User: The target is an HTH araC/xylS-type domain-containing protein from Lachnospiraceae, possibly just one domain of it.

Target sequence: MISVAPRHTSMWVHADYYYKALQFIRLNYPDPELSVARIADHMGISRSHLYRIFDSVSHQSIQDCILSFRLKKAAALLKNSAAAIGEIAQSCGFSNQSHFTSIFKQYYGETPSSYRKDK

Starting design, a 64-residue minibinder: ESPLLRFIFRIAAERFAEILRRAARRRRRGGGGGSSDSADDVIVDLEILFEDLSIFIKAYLKEQ

The two are predicted to dock like this:
Amino acid sequence: MISVAPRHTSMWVHADYYYKALQFIRLNYPDPELSVARIADHMGISRSHLYRIFDSVSHQSIQDCILSFRLKKAAALLKNSAAAIGEIAQSCGFSNQSHFTSIFKQYYGETPSSYRKDK
Amino acid sequence: ESPLLRFIFRIAAERFAEILRRAARRRRRGGGGGSSDSADDVIVDLEILFEDLSIFIKAYLKEQ
């Protein structure tokens, strides 16, 4: 009998929790009050445990994960709708349009208005 | 066979099927609308799925 190292079992459990956190983010990203605490509470685990899960699976902070998901959804709306930039920002959970524009440019290399025109 | 690898395949199958089912429902309901988001929504949803899966695949490869 050859036993598999506990680390394989650990990583699978971490991946399962990580996926559950991603599902919660996918459903709740439009709420600007979305927080690490709400995600941890939903999953029935501590914030410390949730931070460890994200560190072990993706090496990306949970805050950066939320941000990147919001930006990807905003990019889709920029291409697929005529909604105003401020409305898109708000619908994706950004409470400040100037901040949204700055972060979007940092992430995509161009402003939301320019990104929309490149269709 | 790795439990993480089986998990990855299961998630991929479940998410892909859900994306296609949602796209089919939207097509039935919105077939005459001035703005159809269903085809573009499918592409975005698939891009996000692929990115999520790549995170899990990288985690699997680190264990090797």
């Amino acid at each position: 009998m050859i036993s598999v190292a506990p680390r394989h079992t650990s990583m699978w459990v971490h991946a399962d929790y990580y996926y559950k956190a991603l599902q919660f983010i996918r459903l709740n990203y439009p709420d600007p009050e979305l927080s690490v605490a709400r995600i941890a509470d939903h999953m029935g685990i501590s914030r410390s445990h949730l931070y460890r899960i994200f560190d072990s699976v993706s090496h990306q902070s949970i805050q950066d994960c939320i941000l990147s998901f919001r930006l990807k959804k905003a990019a889709a709306l920029l291409k697929n709708s005529a909604a105003a930039i401020g409305e898109i920002a708000q619908s994706c959970g950004f409470s400040n349009q100037s901040h949204f524009t700055s972060i979007f440019k940092q992430y995509y290399g161009e402003t939301p208005s320019s990104y929309r025109k490149d269709k | 066979e790795s439990p993480l690898l089986r998990f990855i395949f299961r998630i991929a199958a479940e998410r892909f099927a859900e994306i296609l089912r949602r796209a089919a429902r939207r097509r039935r309901r919105g077939g005459g609308g001035g703005s159809s988001d269903s085809a573009d929504d499918v592409i975005v949803d698939l891009e996000i799925l692929f990115e999520d899966l790549s995170i899990f695949i990288k985690a699997y490869l680190k264990e090797q």

How does this binder sit on the target?

Reply: The structures and binding outcomes here are all computed, not measured. The binder uses two helices. On the first, P3 and L4 meet target W12, while F7, I11 and R15 gather around target Y19. On the second, I55 and F56 cover target Y18 and V57, and D45 and E51 form salt bridges with target K73 and K72, respectively.

User: For the first trial, can I order I11V without worrying about losing binding?

Reply: Yes, binding is predicted to improve. On the first helix, both isoleucine and valine rest against target Y19. Valine is similarly branched but one carbon smaller, so it may fit more comfortably, though the contacts don't explain the gain. I11V becomes the running best.

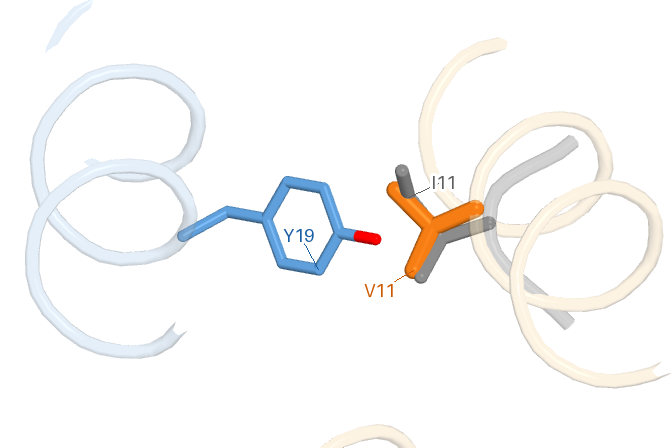
I11V beside target Y19, with the old side chain gray, the new one orange and the target blue. These views use one predicted model apiece and draw its polar contacts as dashes; the text follows the consensus of the predictions, so the two can differ.

User: Does L4Y make the running best a better binder?

Reply: No, it is predicted to be a worse one. In the running best, L4 on the first helix touches target W12. Tyrosine also reaches target M11 and A15, but binder A59 loses its contact with M11. The rigid ring may crowd this end of the interface. L4 stays.

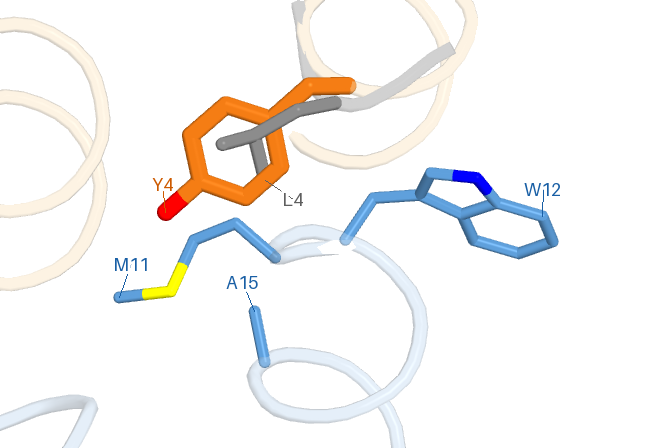
L4Y with target M11, W12 and A15.

User: Does the E18R variant represent an improvement in binding?

Reply: No, a large predicted regression. Binder E18, on the first helix, has no consistent target contact, yet the variant cannot be placed reliably. Reversing the charge near target R26, on an already arginine-rich helix, may cause repulsion. E18 stays.

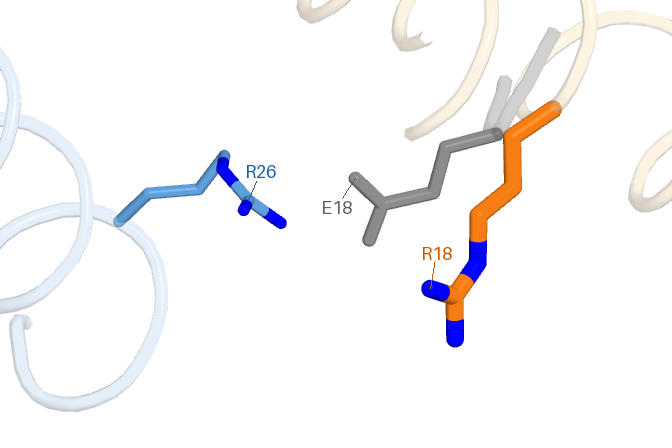
E18R overlaid on the earlier design's pose, with target R26.

User: What consequence does E18K have for binding?

Reply: Predicted binding becomes much weaker. Lysine, like arginine, leaves the binder without a dependable position. That both fail suggests charge matters here more than side-chain shape, even without a direct contact. The running best is unchanged.

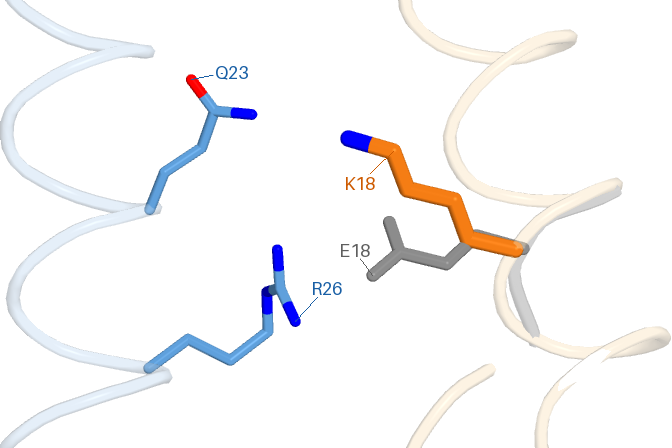
E18K overlaid on the earlier design's pose, with target Q23 and R26.

User: Is binding enhanced by R15L+D52E+I55V?

Reply: No, it is modelled as essentially unaltered, although the binder shifts. On the first helix, R15 lies against target Y19 and the like-charged R26, whereas leucine only grazes target Y19 and Q23. On the second, position 52 trades target L22 for hydrogen bonds to Y18, H59 and Q60, and position 55 moves from target Y18, V57 and S58 to H59. Binder D45 gains a salt bridge to target R26, but binder F56 leaves target Y18 and Y19. Gains and losses may cancel, and none of the substitutions is kept.

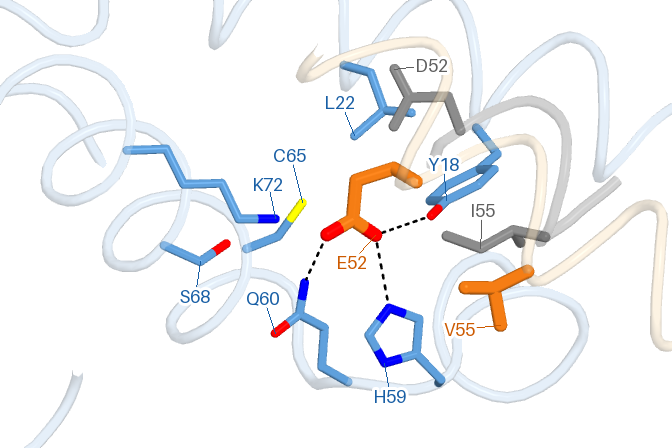
D52E+I55V with target residues including Y18, L22, H59 and Q60.

User: Suppose P3G+D37N+V44A were present. Would this become a poorer binder?

Reply: Yes, a far poorer one is predicted, with no trustworthy placement. Beforehand, P3 on the first helix meets target W12. On the second, D37 brushes target N80 and V44 sits against target K73 and A76. Glycine and alanine remove nonpolar surface at opposite ends of the interface, and asparagine removes a charge. Any of these could contribute, and all are dropped.

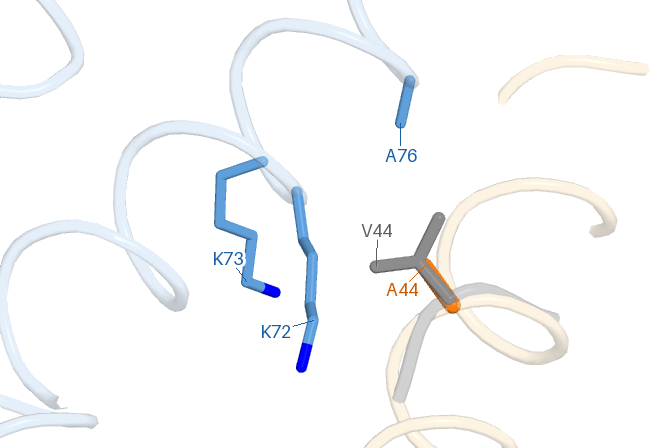
V44A overlaid on the earlier design's pose, with target K72, K73 and A76.

User: Can I order D40A without risking weaker binding?

Reply: Yes, binding is expected to improve. This second-helix position touches target N80 before and after. Alanine favors a helix and avoids holding a charged group against the target, which may explain the gain. Binder R22 comes near the like-charged target K73, apparently at a tolerable cost. D40A joins the running best.

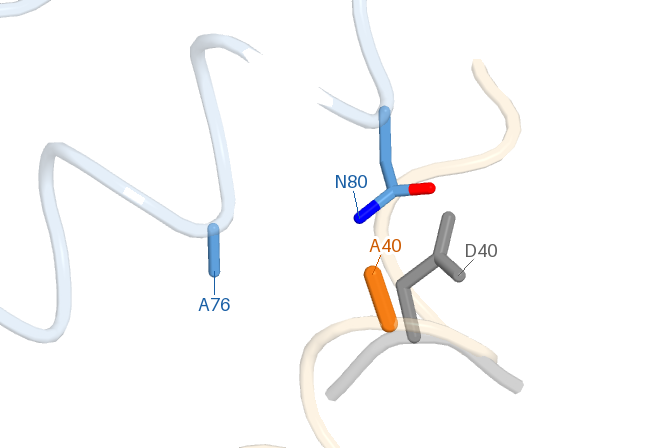
D40A with target A76 and N80.

User: Does L4M+R29A+K62R make it a better binder?

Reply: Yes, it is predicted to. M4 keeps leucine's contacts with target M11 and W12 and adds A15. Tyrosine reaches the same residues, so methionine's flexibility may be what differs. On the second helix, K62 only skims target H59, while arginine lies against it and hydrogen bonds to it and to the backbone of target S56 and V57. Position 29, on the first helix, has no regular partner either way. No single substitution can be credited, and all three carry forward.

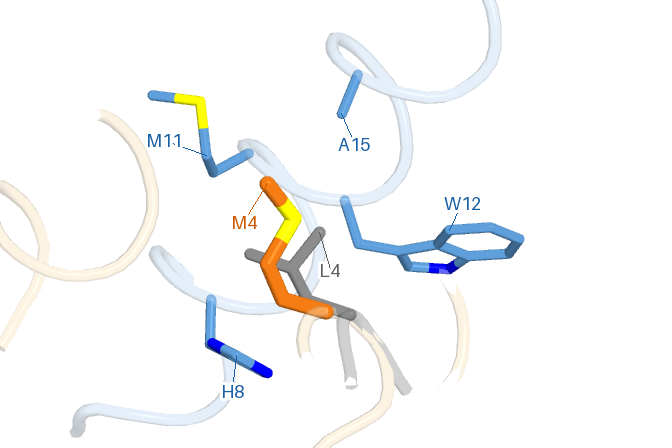
L4M with target H8, M11, W12 and A15.

User: Is P3W+V11M+R62L an improvement on that?

Reply: No, a severe computed regression, with no reliable bound arrangement. Leucine cannot make R62's side-chain hydrogen bonds to target S56, V57 and H59. Larger residues also replace P3 against target W12 and V11 against target Y19, where room may be limited. This trial cannot separate those effects, and the running best stands.

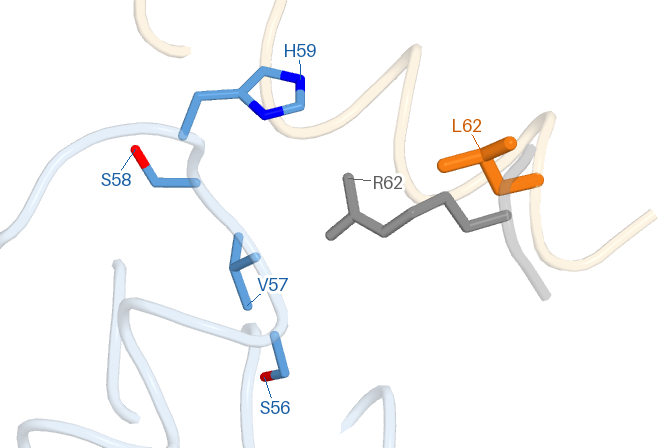
R62L with target S56, V57, S58 and H59.

User: What does D37A do to binding?

Reply: Predicted binding is about unchanged. In the running best, D37 on the second helix touches target N80 and makes a backbone hydrogen bond with it. Alanine has no lasting contact, which suggests those interactions contribute little. D37 is retained.

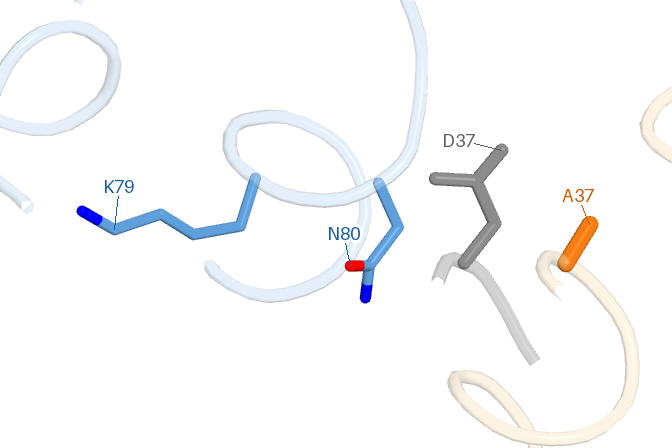
D37A with target K79 and N80.

User: Is binding enhanced by D52E alone?

Reply: No, it is predicted to be essentially unaltered. The longer acid keeps the contact with target L22 and reaches target R26 for a salt bridge, while binder E14 gains a hydrogen bond to target Y19. Such polar contacts may only repay the cost of shedding water. The substitution is not adopted in this trial.

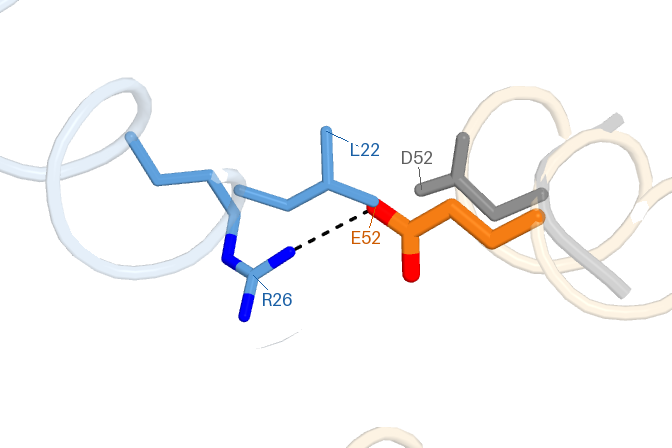
D52E with target L22 and R26.

User: Suppose F56L were present. Would the binder be poorer?

Reply: No, it is modelled as about as good as before. From the second helix, F56 spans target A15, Y18, Y19 and V57, while leucine keeps only A15 and Y18. Binder A59 picks up target V57, and binder R10 loses its salt bridge to target D16. A smaller hydrophobic residue seems sufficient, but with no gain, F56 stays.

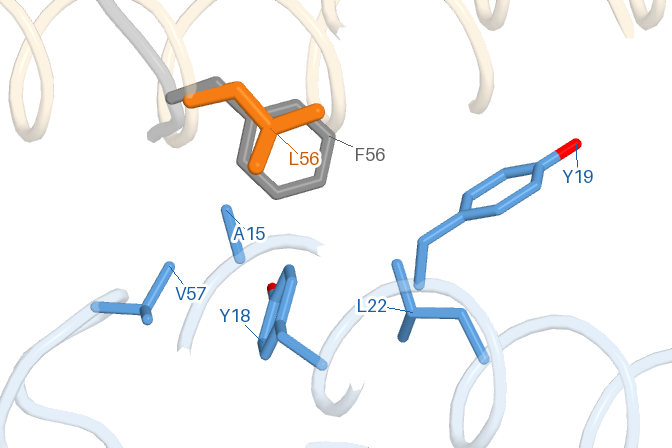
F56L with target A15, Y18, Y19, L22 and V57.

User: Can I order E51Q+R62D+E63Q without worrying about binding?

Reply: No, binding is predicted to drop. All three lie on the second helix. Q51 replaces the salt bridge to target K72 with a hydrogen bond, and the short, acidic D62 loses arginine's hold on target S56, V57 and H59. Position 63 still touches target M11. The first two changes are plausible causes, though neither is isolated. None is kept.

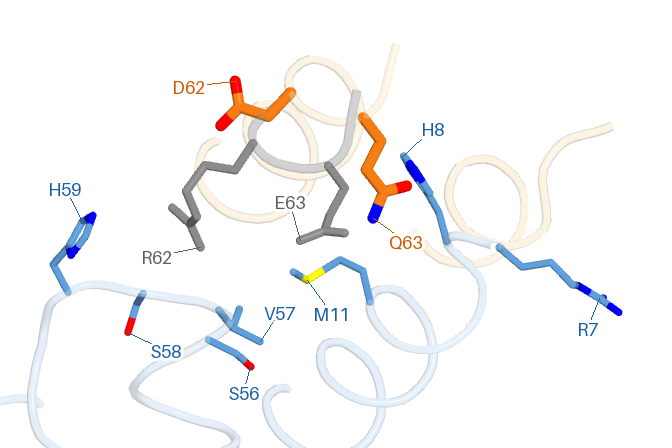
R62D+E63Q with target residues including M11, S56, V57 and H59.

User: Does Y60P make this a better binder?

Reply: No, a much worse one in the prediction. Binder Y60 has no stable target contact, yet with proline no convincing complex emerges. Proline lacks the backbone hydrogen a helix needs, so it probably distorts the second helix between binder F56 and R62. Y60 stays.

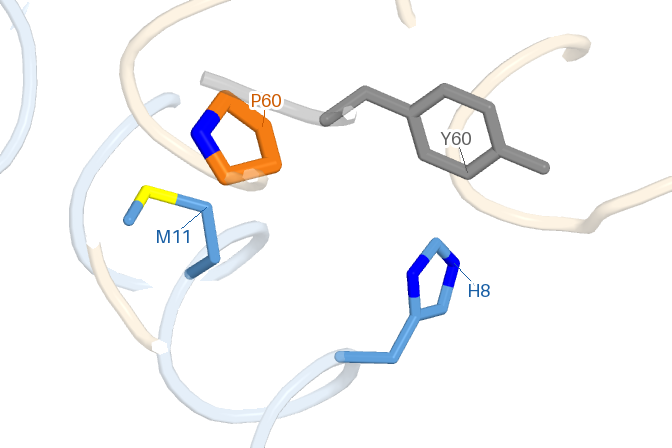
Y60P overlaid on the earlier design's pose, with target H8 and M11.

User: Does E63D represent an improvement?

Reply: No, computed binding is neither better nor worse. Near the end of the second helix, either acid rests against target M11, so side-chain length seems to matter little. The running best keeps E63.

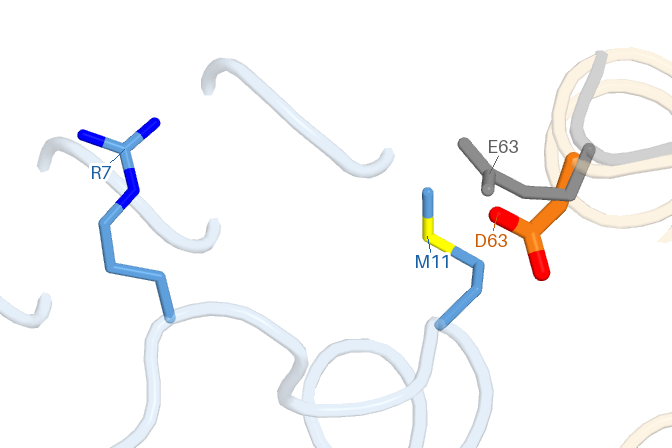
E63D with target R7 and M11.

User: What consequence does S35L+I48D+D52E have?

Reply: Predicted binding becomes stronger. On the second helix, position 48 gives up contact with target F69 and K72 to form a salt bridge with target R26. E52 also pairs with R26, keeping target L22 and adding Y19, and binder E14 hydrogen bonds to that tyrosine. Position 35 has no steady partner before or after. Paired acids plausibly suit the arginine's broad positive group. Since D52E alone makes little difference, the gain appears to need I48D, S35L or a combination. All three enter the running best.

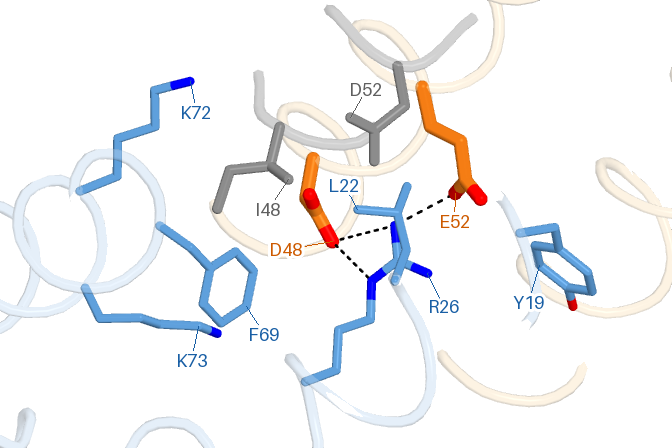
I48D+D52E with target Y19, L22, R26, F69, K72 and K73.

User: Is binding enhanced by E51R?

Reply: No, it is predicted to be greatly diminished. Binder E51 forms a salt bridge with target K72, whereas arginine puts a positive charge beside that lysine. Binder E52 also loses contact with target Y19. Turning attraction into repulsion is the likely cause, and E51 stays.

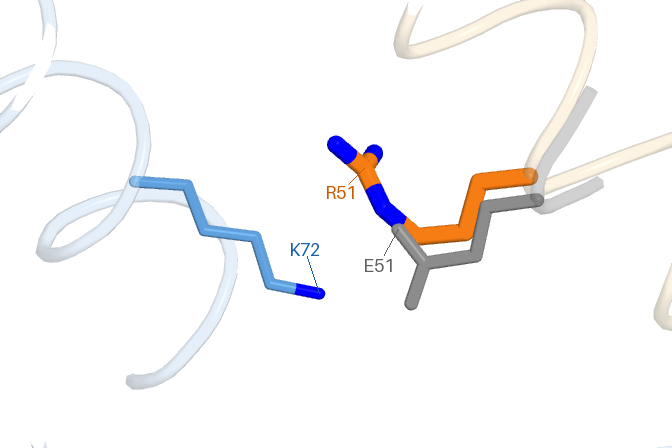
E51R with target K72.

User: Suppose L61E were present. Would binding be poorer?

Reply: No, it is expected to be about as good as before. Neither residue at this second-helix position engages the target consistently, which may be why a charge is tolerated. Elsewhere, binder L35 gains contact with target E87, while binder V44 leaves target A76. L61E is not carried forward.

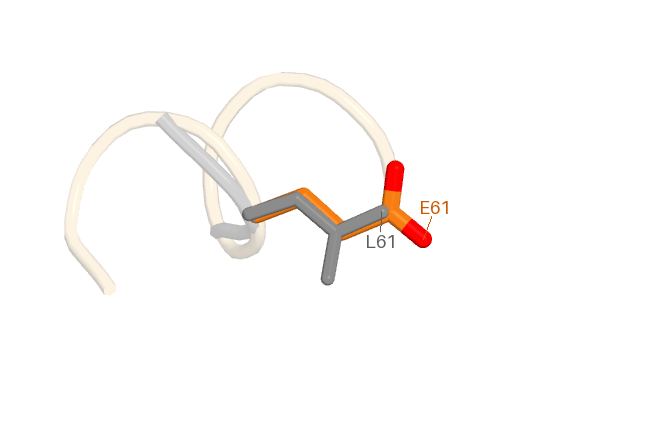
L61E, with no target residue close enough to be drawn.

User: Which design is best overall?

Reply: The one carrying L4M+I11V+R29A+S35L+D40A+I48D+D52E+K62R. It is predicted to bind far better than the start, and its interface is modelled with confidence.

Final sequence: ESPMLRFIFRVAAERFAEILRRAARRRRAGGGGGLSDSAADVIVDLEDLFEELSIFIKAYLREQ

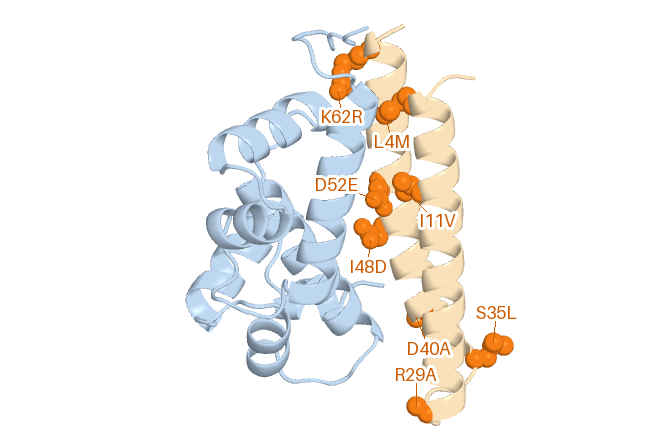
The whole final complex, with the target pale blue, the binder pale orange and side chains that differ from the start as orange spheres.

User: What does this target want from a binder?

Reply: The predictions favor nonpolar cover for target M11, W12, A15, Y18, Y19 and V57, supplied by binder P3, M4, F7, V11, I55 and F56. Fit seems to count for more than bulk: valine beats isoleucine at 11, leucine or methionine suits 4 better than tyrosine, and leucine can stand in at 56. At the other end, alanine is preferred over aspartate at binder position 40, beside target N80.

Around that patch, the favored design places acids by the target's positive residues, with binder D48 and E52 at target R26 and binder E51 at target K72. Binder R10 pairs with target D16, and binder R62 hydrogen bonds to target S56, V57 and H59. The support for D48, E52 and R62 comes from combined substitutions.

The predictions argue against positive charge at binder positions 18 and 51, and against proline at 60, even though 18 and 60 have no steady target contact. They also suggest caution in replacing binder P3, V44 or R62, since every combination that does so lowers predicted binding.